Interviewer: The target is a bacterial AAA+ ATPase domain-containing protein, possibly just one domain of it.

Target sequence: MSHLAEDLYKEIADGKNILLVGPTDSGKTWYVKNTLMPFLQEKNQKILYCSDSDSIPEGTRDFDILIIDEIETLLDQSFLEANSNDPEPYYSKEYLDKVENWHAKLKKLDVPGIFILTRNKPEEIKNLVDNYDELDWGAKVKSFVFERREQTPWRSPV

Starting minibinder: MSELEELKKELEEIFKEIKEKAEENKKAGEYNFKVEKKLPGVDINFDLSLTEGEKEVFIDTLDEIREIELRKLEKALQ

Structure prediction before any mutation:
């Protein structure tokens, strides 16, 4: 039985934040808007949905759950520091300061978060799920993976 | 059978039909999907433009959506 929203809500009740990760066109955003948010509203949860990092609120607000779509930019500083062997940095100082400012806002919030992340390579998704239980701003997460199913018949052809 | 039980059965049949239509829509490769159904406290109105990945999630989560609508139906008859 597919009860993903109940599983997500249980993890939130256990003090975890949620990371939804999957490739482009895996239906993450659609699921959040059309299934998860209605489910949470039926549980009397007030939701703030942020479609980008610029919408992240300053300080505490009157909502129970924060949802942030497209958190790739919130993680860019971490990737730069981990992968740079280039004497010229890929991102400007101004951009890195902006990322740090977004992290500072998130650290001040005292509500659980649901974060949506696109990764297209299965190896990157597996490494993230296996080794990454805390986001760059300190949020402890439980990861859930959205995969694009292959169209398979009811039995294997070979 | 009580009125609530009859309406629950009707809701189940509605979602079975929705799932069948969504599977047909996916097989046909159609971008648009539209279904409208009404019951007391339940207004099912899917007017959707879905990518392949979104169709898969839509189909896979129809049981969760039905349960949400069932709770609305029960509330409306209380």
């Amino acid at each position: 039985m597919s009860h993903l929203a109940e599983d997500l809500y249980k993890e939130i009740a256990d003090g975890k934040n949620i990371l939804l990760v999957g490739p482009t066109d895996s239906g993450k955003t659609w699921y959040v808007k059309n299934t998860l948010m209605p489910f949470l509203q039926e549980k009397n949860q007030k939701i703030l949905y942020c479609s980008d990092s610029d919408s992240i609120p300053e300080g505490t607000r009157d909502f129970d759950i924060l949802i942030i779509d497209e958190i790739e930019t919130l993680l860019d500083q971490s990737f730069l520091e981990a992968n740079s062997n280039d004497p010229e940095p890929y991102y400007s100082k101004e951009y890195l300061d902006k990322v740090e400012n977004w992290h500072a806002k998130l650290k001040k919030l005292d509500v659980p978060g649901i974060f949506i992340l696109t990764r297209n390579k299965p190896e990157e998704i597996k490494n993230l799920v296996d080794n990454y239980d805390e986001l760059d701003w300190g949020a402890k997460v439980k990861s859930f993976v959205f995969e694009r199913r292959e169209q398979t018949p009811w039995r294997s052809p070979v | 059978m009580s009125e609530l039980e009859e309406l629950k059965k009707e809701l189940e049949e509605i979602f079975k039909e929705i799932k069948e239509k969504a599977e047909e829509n996916k097989k046909a490769g159609e971008y648009n999907f539209k279904v409208e159904k009404k019951l007391p406290g339940v207004d099912i109105n899917f007017d959707l433009s879905l990518t392949e990945g979104e169709k898969e999630v839509f189909i896979d989560t129809l049981d969760e959506i039905r349960e949400i609508e069932l709770r609305k139906l029960e509330k409306a008859l209380q």

Designer: All the structures and binding outcomes here are computed predictions, and none has been measured.

Interviewer: The first design is Val57His. What does that valine touch?

Designer: It sits in the binder's second helix, against the target's Gly27, Trp30, Tyr31 and Phe146. With histidine there, the design is predicted to bind more weakly, and the model cannot place it reliably. A larger, polar ring probably fits poorly among those aromatic side chains. We keep the starting sequence as the parent, the design that new mutations are made in and compared with.

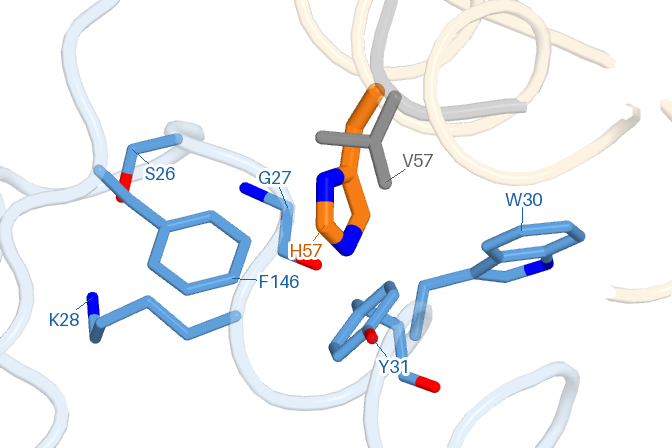
Val57His is overlaid on the parent's pose near the target's Gly27, Trp30, Tyr31 and Phe146, with the old side chain gray, the new one orange and target residues blue. Dashes in these pictures mark polar contacts in a single prediction; the text follows the consensus of the predictions, so the two can differ.

Interviewer: Further along that helix, Glu64 touches the target's His3, Leu4 and Thr35 and hydrogen-bonds to the backbone of Leu4 and Ala5. What about Glu64Asp?

Designer: Binding is less likely, by the model, and no dependable pose emerges. Aspartate keeps the charge but is one carbon shorter, so it may fall short of that backbone. The glutamate stays.

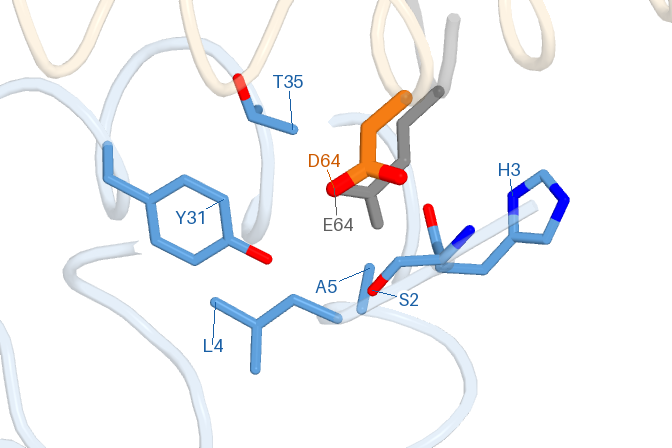
Glu64Asp is shown with the target's His3, Leu4, Ala5 and Thr35.

Interviewer: Glu54Ile+Glu64Lys changes the same glutamate and another that rests on the target's Trp30. How does it fare?

Designer: It is predicted to bind more weakly and is dropped. Its placement is uncertain. Lysine cannot accept hydrogen bonds from backbone NH groups as glutamate can, but the isoleucine may share the blame.

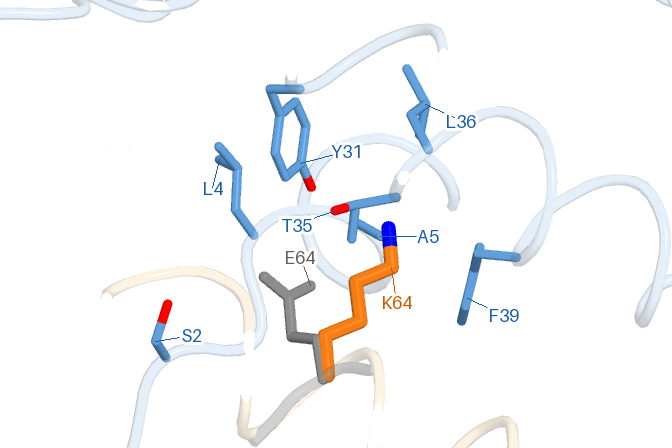
Glu64Lys is overlaid on the parent's pose beside the target's Leu4, Ala5, Tyr31 and Thr35.

Interviewer: And Glu56Ser+Glu64Leu? What does the binder's Glu56 do?

Designer: It forms a salt bridge with the target's Arg148, lies against Arg149 and hydrogen-bonds to that residue's backbone. The model rates this pair less likely to bind, with no trustworthy pose, so the parent stands. Serine gives up one negative charge and leucine gives up another, along with Glu64's backbone bonding. Either loss could matter.

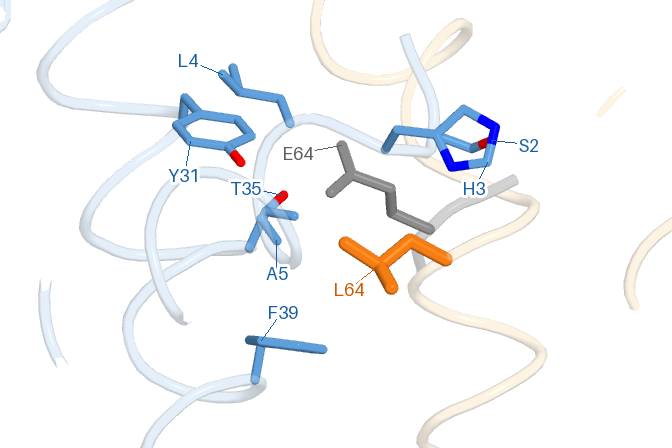
Glu64Leu appears among the target's His3, Leu4, Ala5 and Thr35.

Interviewer: Asn25Leu is in the binder's first helix, where the asparagine has no consistent contact with the target. What happens?

Designer: This design is predicted to bind more tightly and becomes the parent. The leucine makes no consistent contact either, and Glu56 actually loses its packing and backbone bond with the target's Arg149, so the contacts don't explain the gain. Leucine favors helices more than asparagine does and might steady the binder's fold.

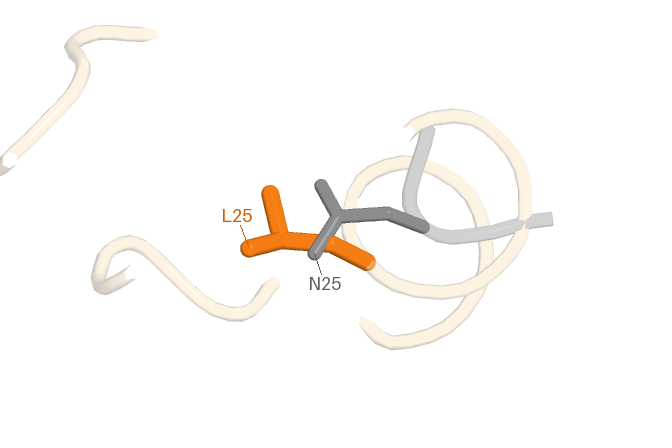
Asn25Leu is shown with no target residue near enough to be drawn.

Interviewer: Phe58 in the second helix leans on the target's Trp30. What does Phe58Trp do?

Designer: Predicted binding is much weaker, and the model finds no convincing arrangement for the complex. Both residues are aromatic, but the larger ring system may not fit between the binder and Trp30. Phenylalanine is retained.

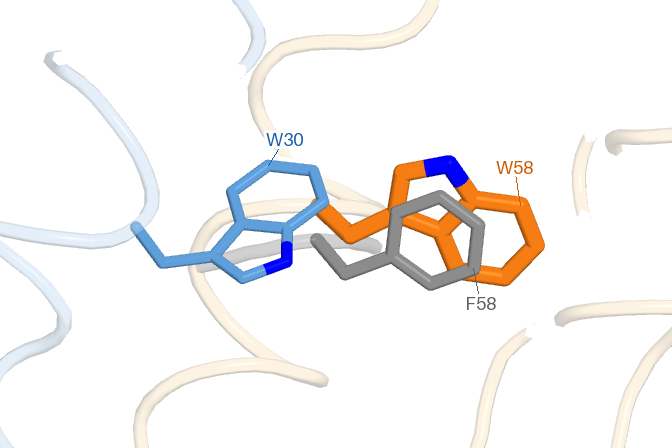
Phe58Trp is shown beside the target's Trp30.

Interviewer: Next is Thr61Glu+Ile65Phe. The threonine contacts the target's Tyr31, while the isoleucine only grazes Trp30, Asn34 and Thr35.

Designer: That design is far less likely to bind, by the model, and is set aside without a reliable pose. Both replacements are bigger and one adds a charge, so they may crowd this part of the target's helix. Their effects can't be separated.

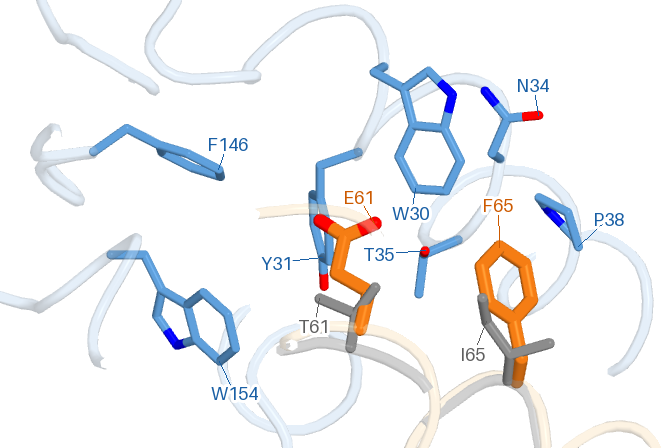
Thr61Glu+Ile65Phe is overlaid on the parent's pose near the target's Trp30, Tyr31, Asn34 and Thr35.

Interviewer: What about Glu52Asn, where the binder's second helix begins and the glutamate just brushes the target's Asp25?

Designer: Predicted binding is about the same, so the parent is unchanged. Asparagine also just brushes Asp25, and Glu56 regains its packing against the target's Arg149. Removing a negative charge near an aspartate might seem useful, but the contact is probably too marginal to count.

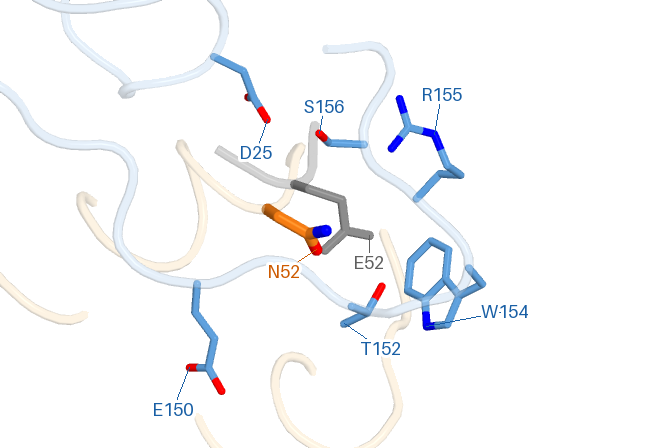
Glu52Asn is shown near the target's Asp25, Thr152 and Trp154.

Interviewer: Then comes Asp63Glu+Glu64Lys. Asp63 has only a glancing contact with the target's His3. In this parent, Glu64 touches His3, Leu4 and Thr35 and bonds to Leu4's backbone.

Designer: The pair is predicted to bind much more weakly and is not kept. The model can't settle on a pose. I suspect the charge reversal at 64 more than the modest lengthening at 63, though neither is tested alone.

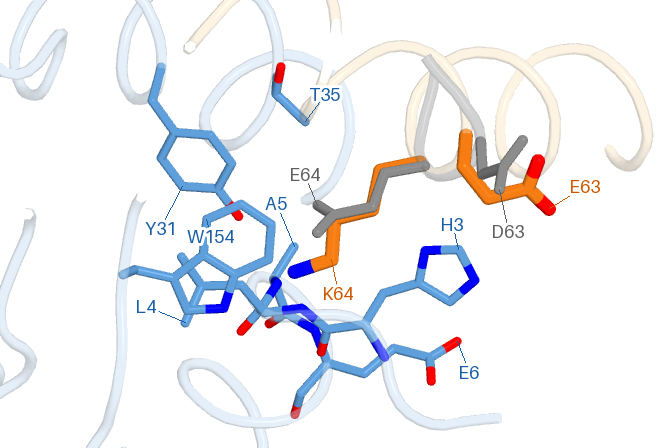
Asp63Glu+Glu64Lys is overlaid on the parent's pose by the target's His3, Leu4, Ala5 and Thr35.

Interviewer: How about Val57Ala+Glu64Asn? Here the valine sits against the target's Gly27, Trp30 and Tyr31, and Glu64 has the contacts we just covered.

Designer: By the model, binding becomes far less likely, with no credible pose, and both original residues stay. Alanine could leave a gap beside the aromatic rings, while asparagine has neither glutamate's reach nor its charge. Both may contribute.

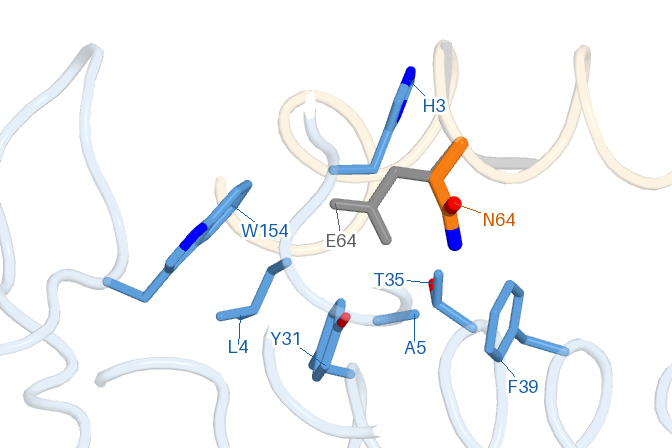
Glu64Asn is overlaid on the parent's pose near the target's His3, Leu4, Ala5 and Thr35.

Interviewer: Glu6Lys+Thr61Ser pairs a first-helix residue that has no regular target contact with the threonine that meets the target's Tyr31. What is the result?

Designer: It is predicted to bind much more tightly, and both mutations go into the new parent. Ser61 touches the target's Thr35 as well as Tyr31, and the binder's Glu64 now lies against Tyr31 too. Losing threonine's methyl group may let the helices sit closer. Lys6 makes no regular contact, but it could act through the binder's charge or fold, so serine can't take sole credit.

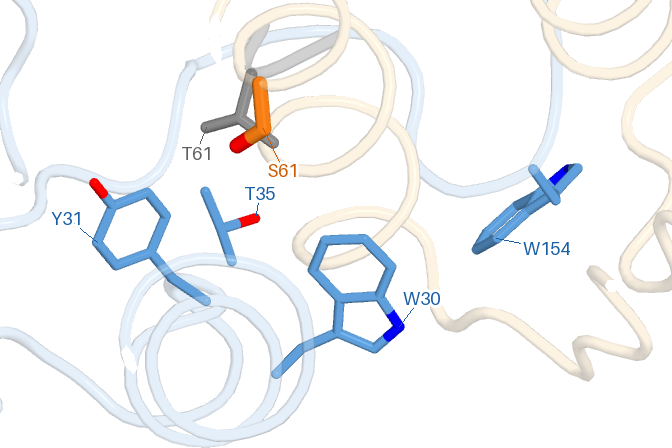
Thr61Ser is shown with the target's Trp30, Tyr31 and Thr35.

Interviewer: Back at the binder's Glu52, still only skimming the target's Asp25, what does Glu52Asp do?

Designer: The model finds it about as likely to bind as the parent, which we keep. Aspartate makes the same faint contact. Together with the asparagine result, that suggests neither length nor negative charge matters much here.

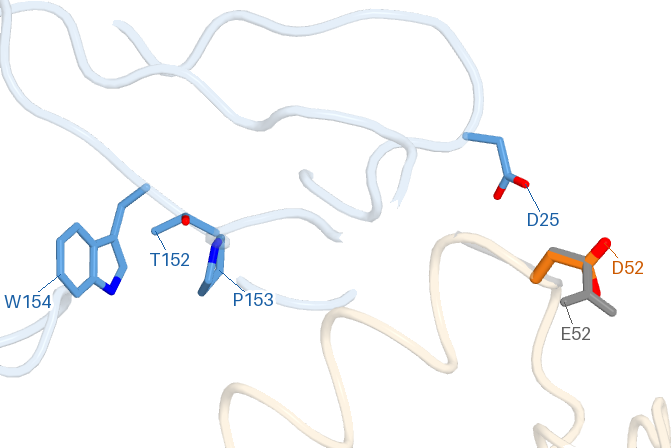
Glu52Asp appears near the target's Asp25, Thr152, Pro153 and Trp154.

Interviewer: Now Glu64Phe. The glutamate currently touches the target's His3, Tyr31 and Thr35, with hydrogen bonds to Tyr31 and the backbone of Leu4 and Ala5.

Designer: Much weaker binding is predicted, so it isn't adopted. Phenylalanine does find contacts, with the target's Ala5, Thr35 and Phe39, but the hydrogen bonds are gone. The binder's Ser61 also loses Tyr31 and Thr35, and Ile65 loses Thr35. The ring seems to disturb its neighbors, and its packing apparently can't replace the polar bonds.

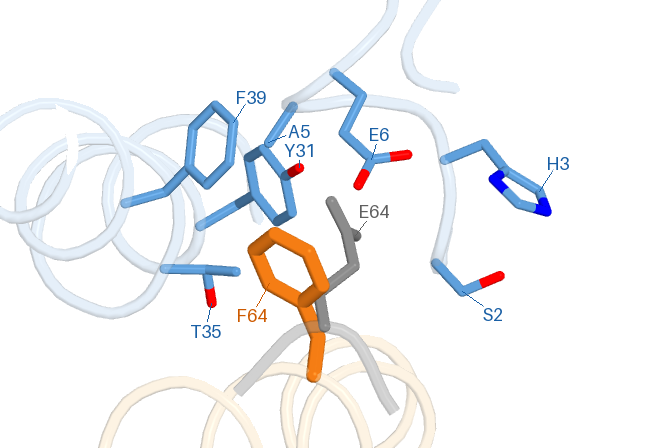
Glu64Phe is shown among the target's His3, Ala5, Tyr31, Thr35 and Phe39.

Interviewer: Near the end of the second helix, Lys75 forms a salt bridge with the target's Glu42. What about Lys75Asp?

Designer: That design is predicted to bind more weakly, and lysine stays. Aspartate puts a negative charge close to Glu42, probably turning attraction into repulsion. The binder's Lys72 picks up a contact with Glu42, while Ile65 loses its contact with the target's Thr35.

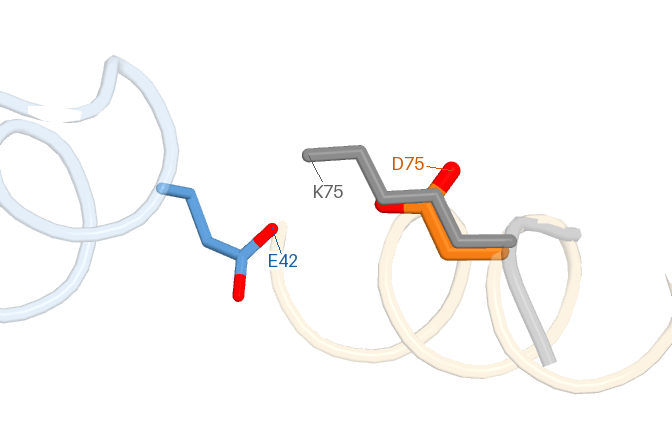
Lys75Asp is shown with the target's Glu42.

Interviewer: How does Glu64Asp fare in this parent, where the glutamate bonds to the target's Tyr31 as well as the Leu4 and Ala5 backbone?

Designer: It is far less likely to bind, by the model, and is discarded, again without a dependable pose. With the charge preserved and nothing else mutated, this points to length. The carboxylate probably needs glutamate's full reach to meet those partners.

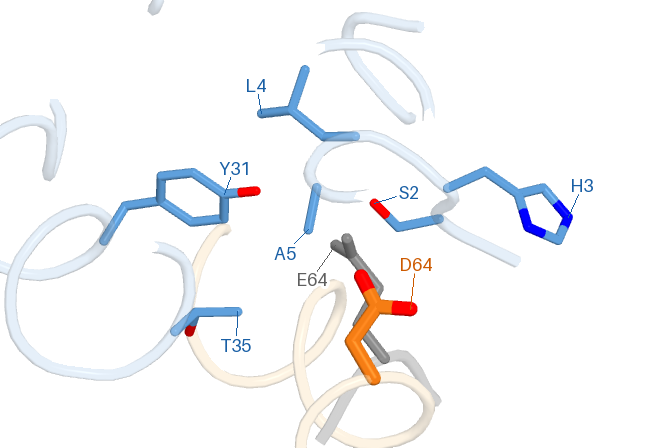
Glu64Asp appears beside the target's Leu4, Ala5, Tyr31 and Thr35.

Interviewer: Glu56Arg reverses the charge of a binder residue that now lies against the target's Arg149 and forms a salt bridge with it. What follows?

Designer: Predicted binding hardly changes, and the parent keeps its glutamate. The salt bridge goes, but arginine hydrogen-bonds to the backbone of the target's Glu147 and Arg149 and lies along Arg148, Arg149 and Glu150. Those contacts plausibly make up for the loss, so this loop seems to accept more than one kind of long polar side chain.

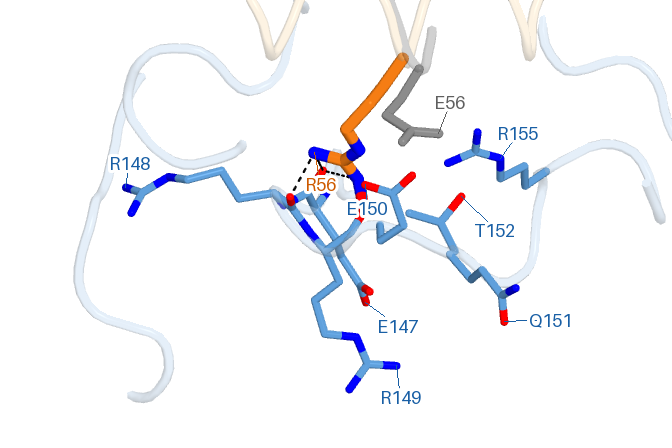
Glu56Arg is shown along the target's Glu147, Arg148, Arg149 and Glu150.

Interviewer: Consider Lys26Ala+Glu54Ile. Lys26, in the first helix, has no lasting target contact, and Glu54 rests on the target's Trp30.

Designer: The model predicts much weaker binding, so neither is carried forward. Isoleucine still touches Trp30, but the binder's Leu50 loses that contact as Leu48 gains it. Ser61 loses the target's Tyr31, and Glu56 gains a bond to Arg149's backbone. The branched isoleucine may shift the packing around Trp30, although the alanine could also be responsible.

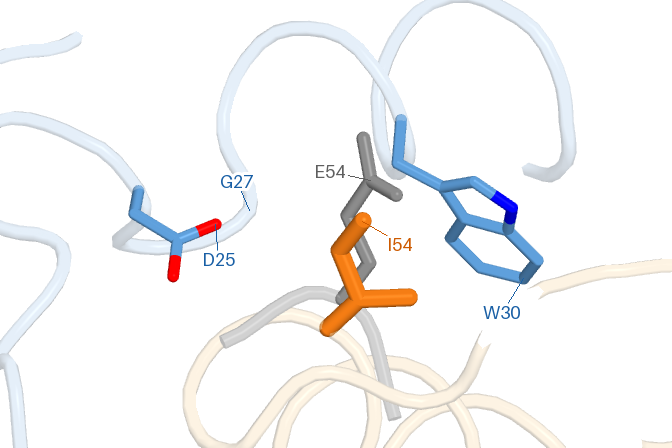
Glu54Ile is shown near the target's Asp25, Gly27 and Trp30.

Interviewer: And Lys26Leu alone, replacing that same lysine with no lasting contact?

Designer: It is predicted to bind more tightly and takes over as the parent. Leucine only grazes the target's Arg149. The binder's Glu56, however, moves its salt bridge from Arg149 to Arg148, packs against Arg148 and bonds to Arg149's backbone. Removing a positive charge near these arginines may help the loop settle. Alanine removes that charge too, so leucine's bulk may matter, or Glu54Ile may have masked a benefit.

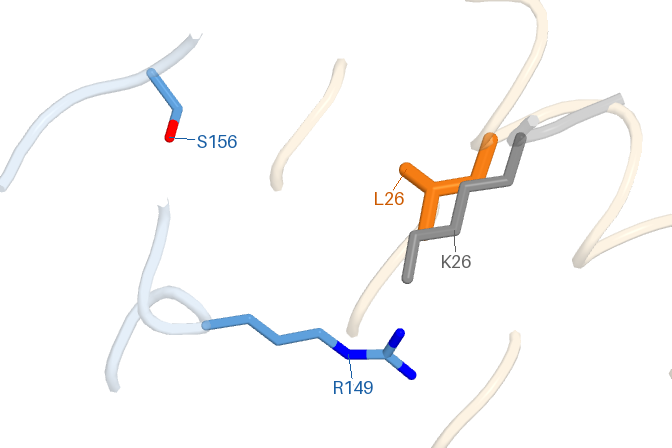
Lys26Leu is shown near the target's Arg149 and Ser156.

Interviewer: What about Glu56Asn+Glu64Ala? Glu56 has those arginine contacts, and Glu64 touches the target's His3, Leu4, Tyr31 and Thr35 while bonding to Tyr31 and the Leu4 and Ala5 backbone.

Designer: Binding is far less likely, by the model, which gives no reliable pose, and the parent stands. Alanine can make none of Glu64's side-chain hydrogen bonds, and asparagine cannot form a salt bridge. The single mutations make me suspect position 64 more, but this pair doesn't isolate it.

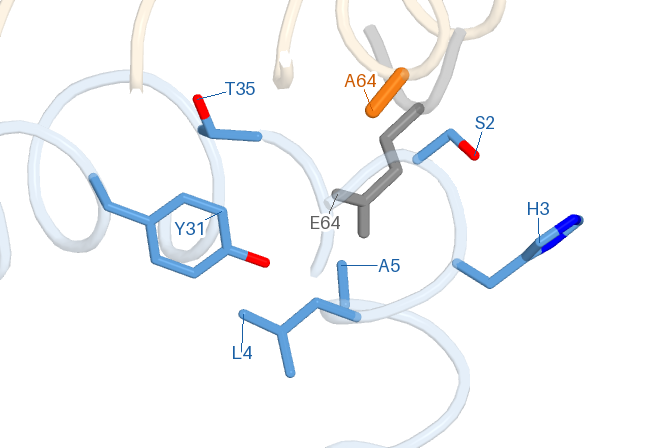
Glu64Ala is shown among the target's His3, Leu4, Ala5, Tyr31 and Thr35.

Interviewer: Which design comes out best overall?

Designer: The one carrying Glu6Lys+Asn25Leu+Lys26Leu+Thr61Ser. It is predicted to bind much more tightly than the starting design, and the model is confident of its interface.

Its sequence is: MSELEKLKKELEEIFKEIKEKAEELLKAGEYNFKVEKKLPGVDINFDLSLTEGEKEVFIDSLDEIREIELRKLEKALQ

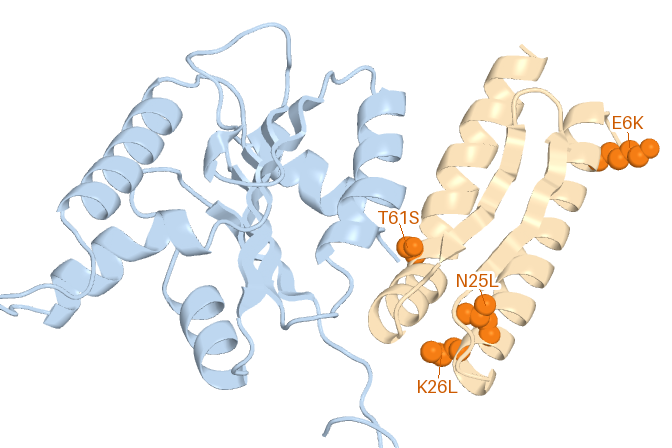
The final complex has the target in pale blue and the binder in pale orange, with side chains that differ from the start as orange spheres.

Interviewer: So what does this target want from a binder?

Designer: The predictions favor a helix laid along the target's Trp30, Tyr31 and Thr35, with glutamate at binder position 64 reaching Tyr31 and the backbone of Leu4 and Ala5. Every design that replaces it is predicted to bind more weakly, including the single changes to aspartate and phenylalanine.

Around the target's Trp30, they favor the binder's compact Val57 and its Phe58, alongside Leu50 and Glu54. Small, polar Ser61 appears to suit the target's Tyr31 and Thr35, and hydrogen-bonds to Thr35 in the final model, though its gain comes paired with Lys6. The binder's Ile68 adds hydrophobic contact with the target's Pro38 and Phe39.

At the edges, the binder's Lys75 pairs with the target's Glu42, while its Glu23, Glu56 and Asp60 meet the target's Arg148 and Arg149. Position 56 also tolerates arginine, and position 52 tolerates asparagine or aspartate. Leucines at binder positions 25 and 26 improve predicted binding with little or no direct contact. What the predictions disfavor is bulkier rings at 57 or 58, a negative charge facing Glu42, and any loss of glutamate's reach or charge at 64.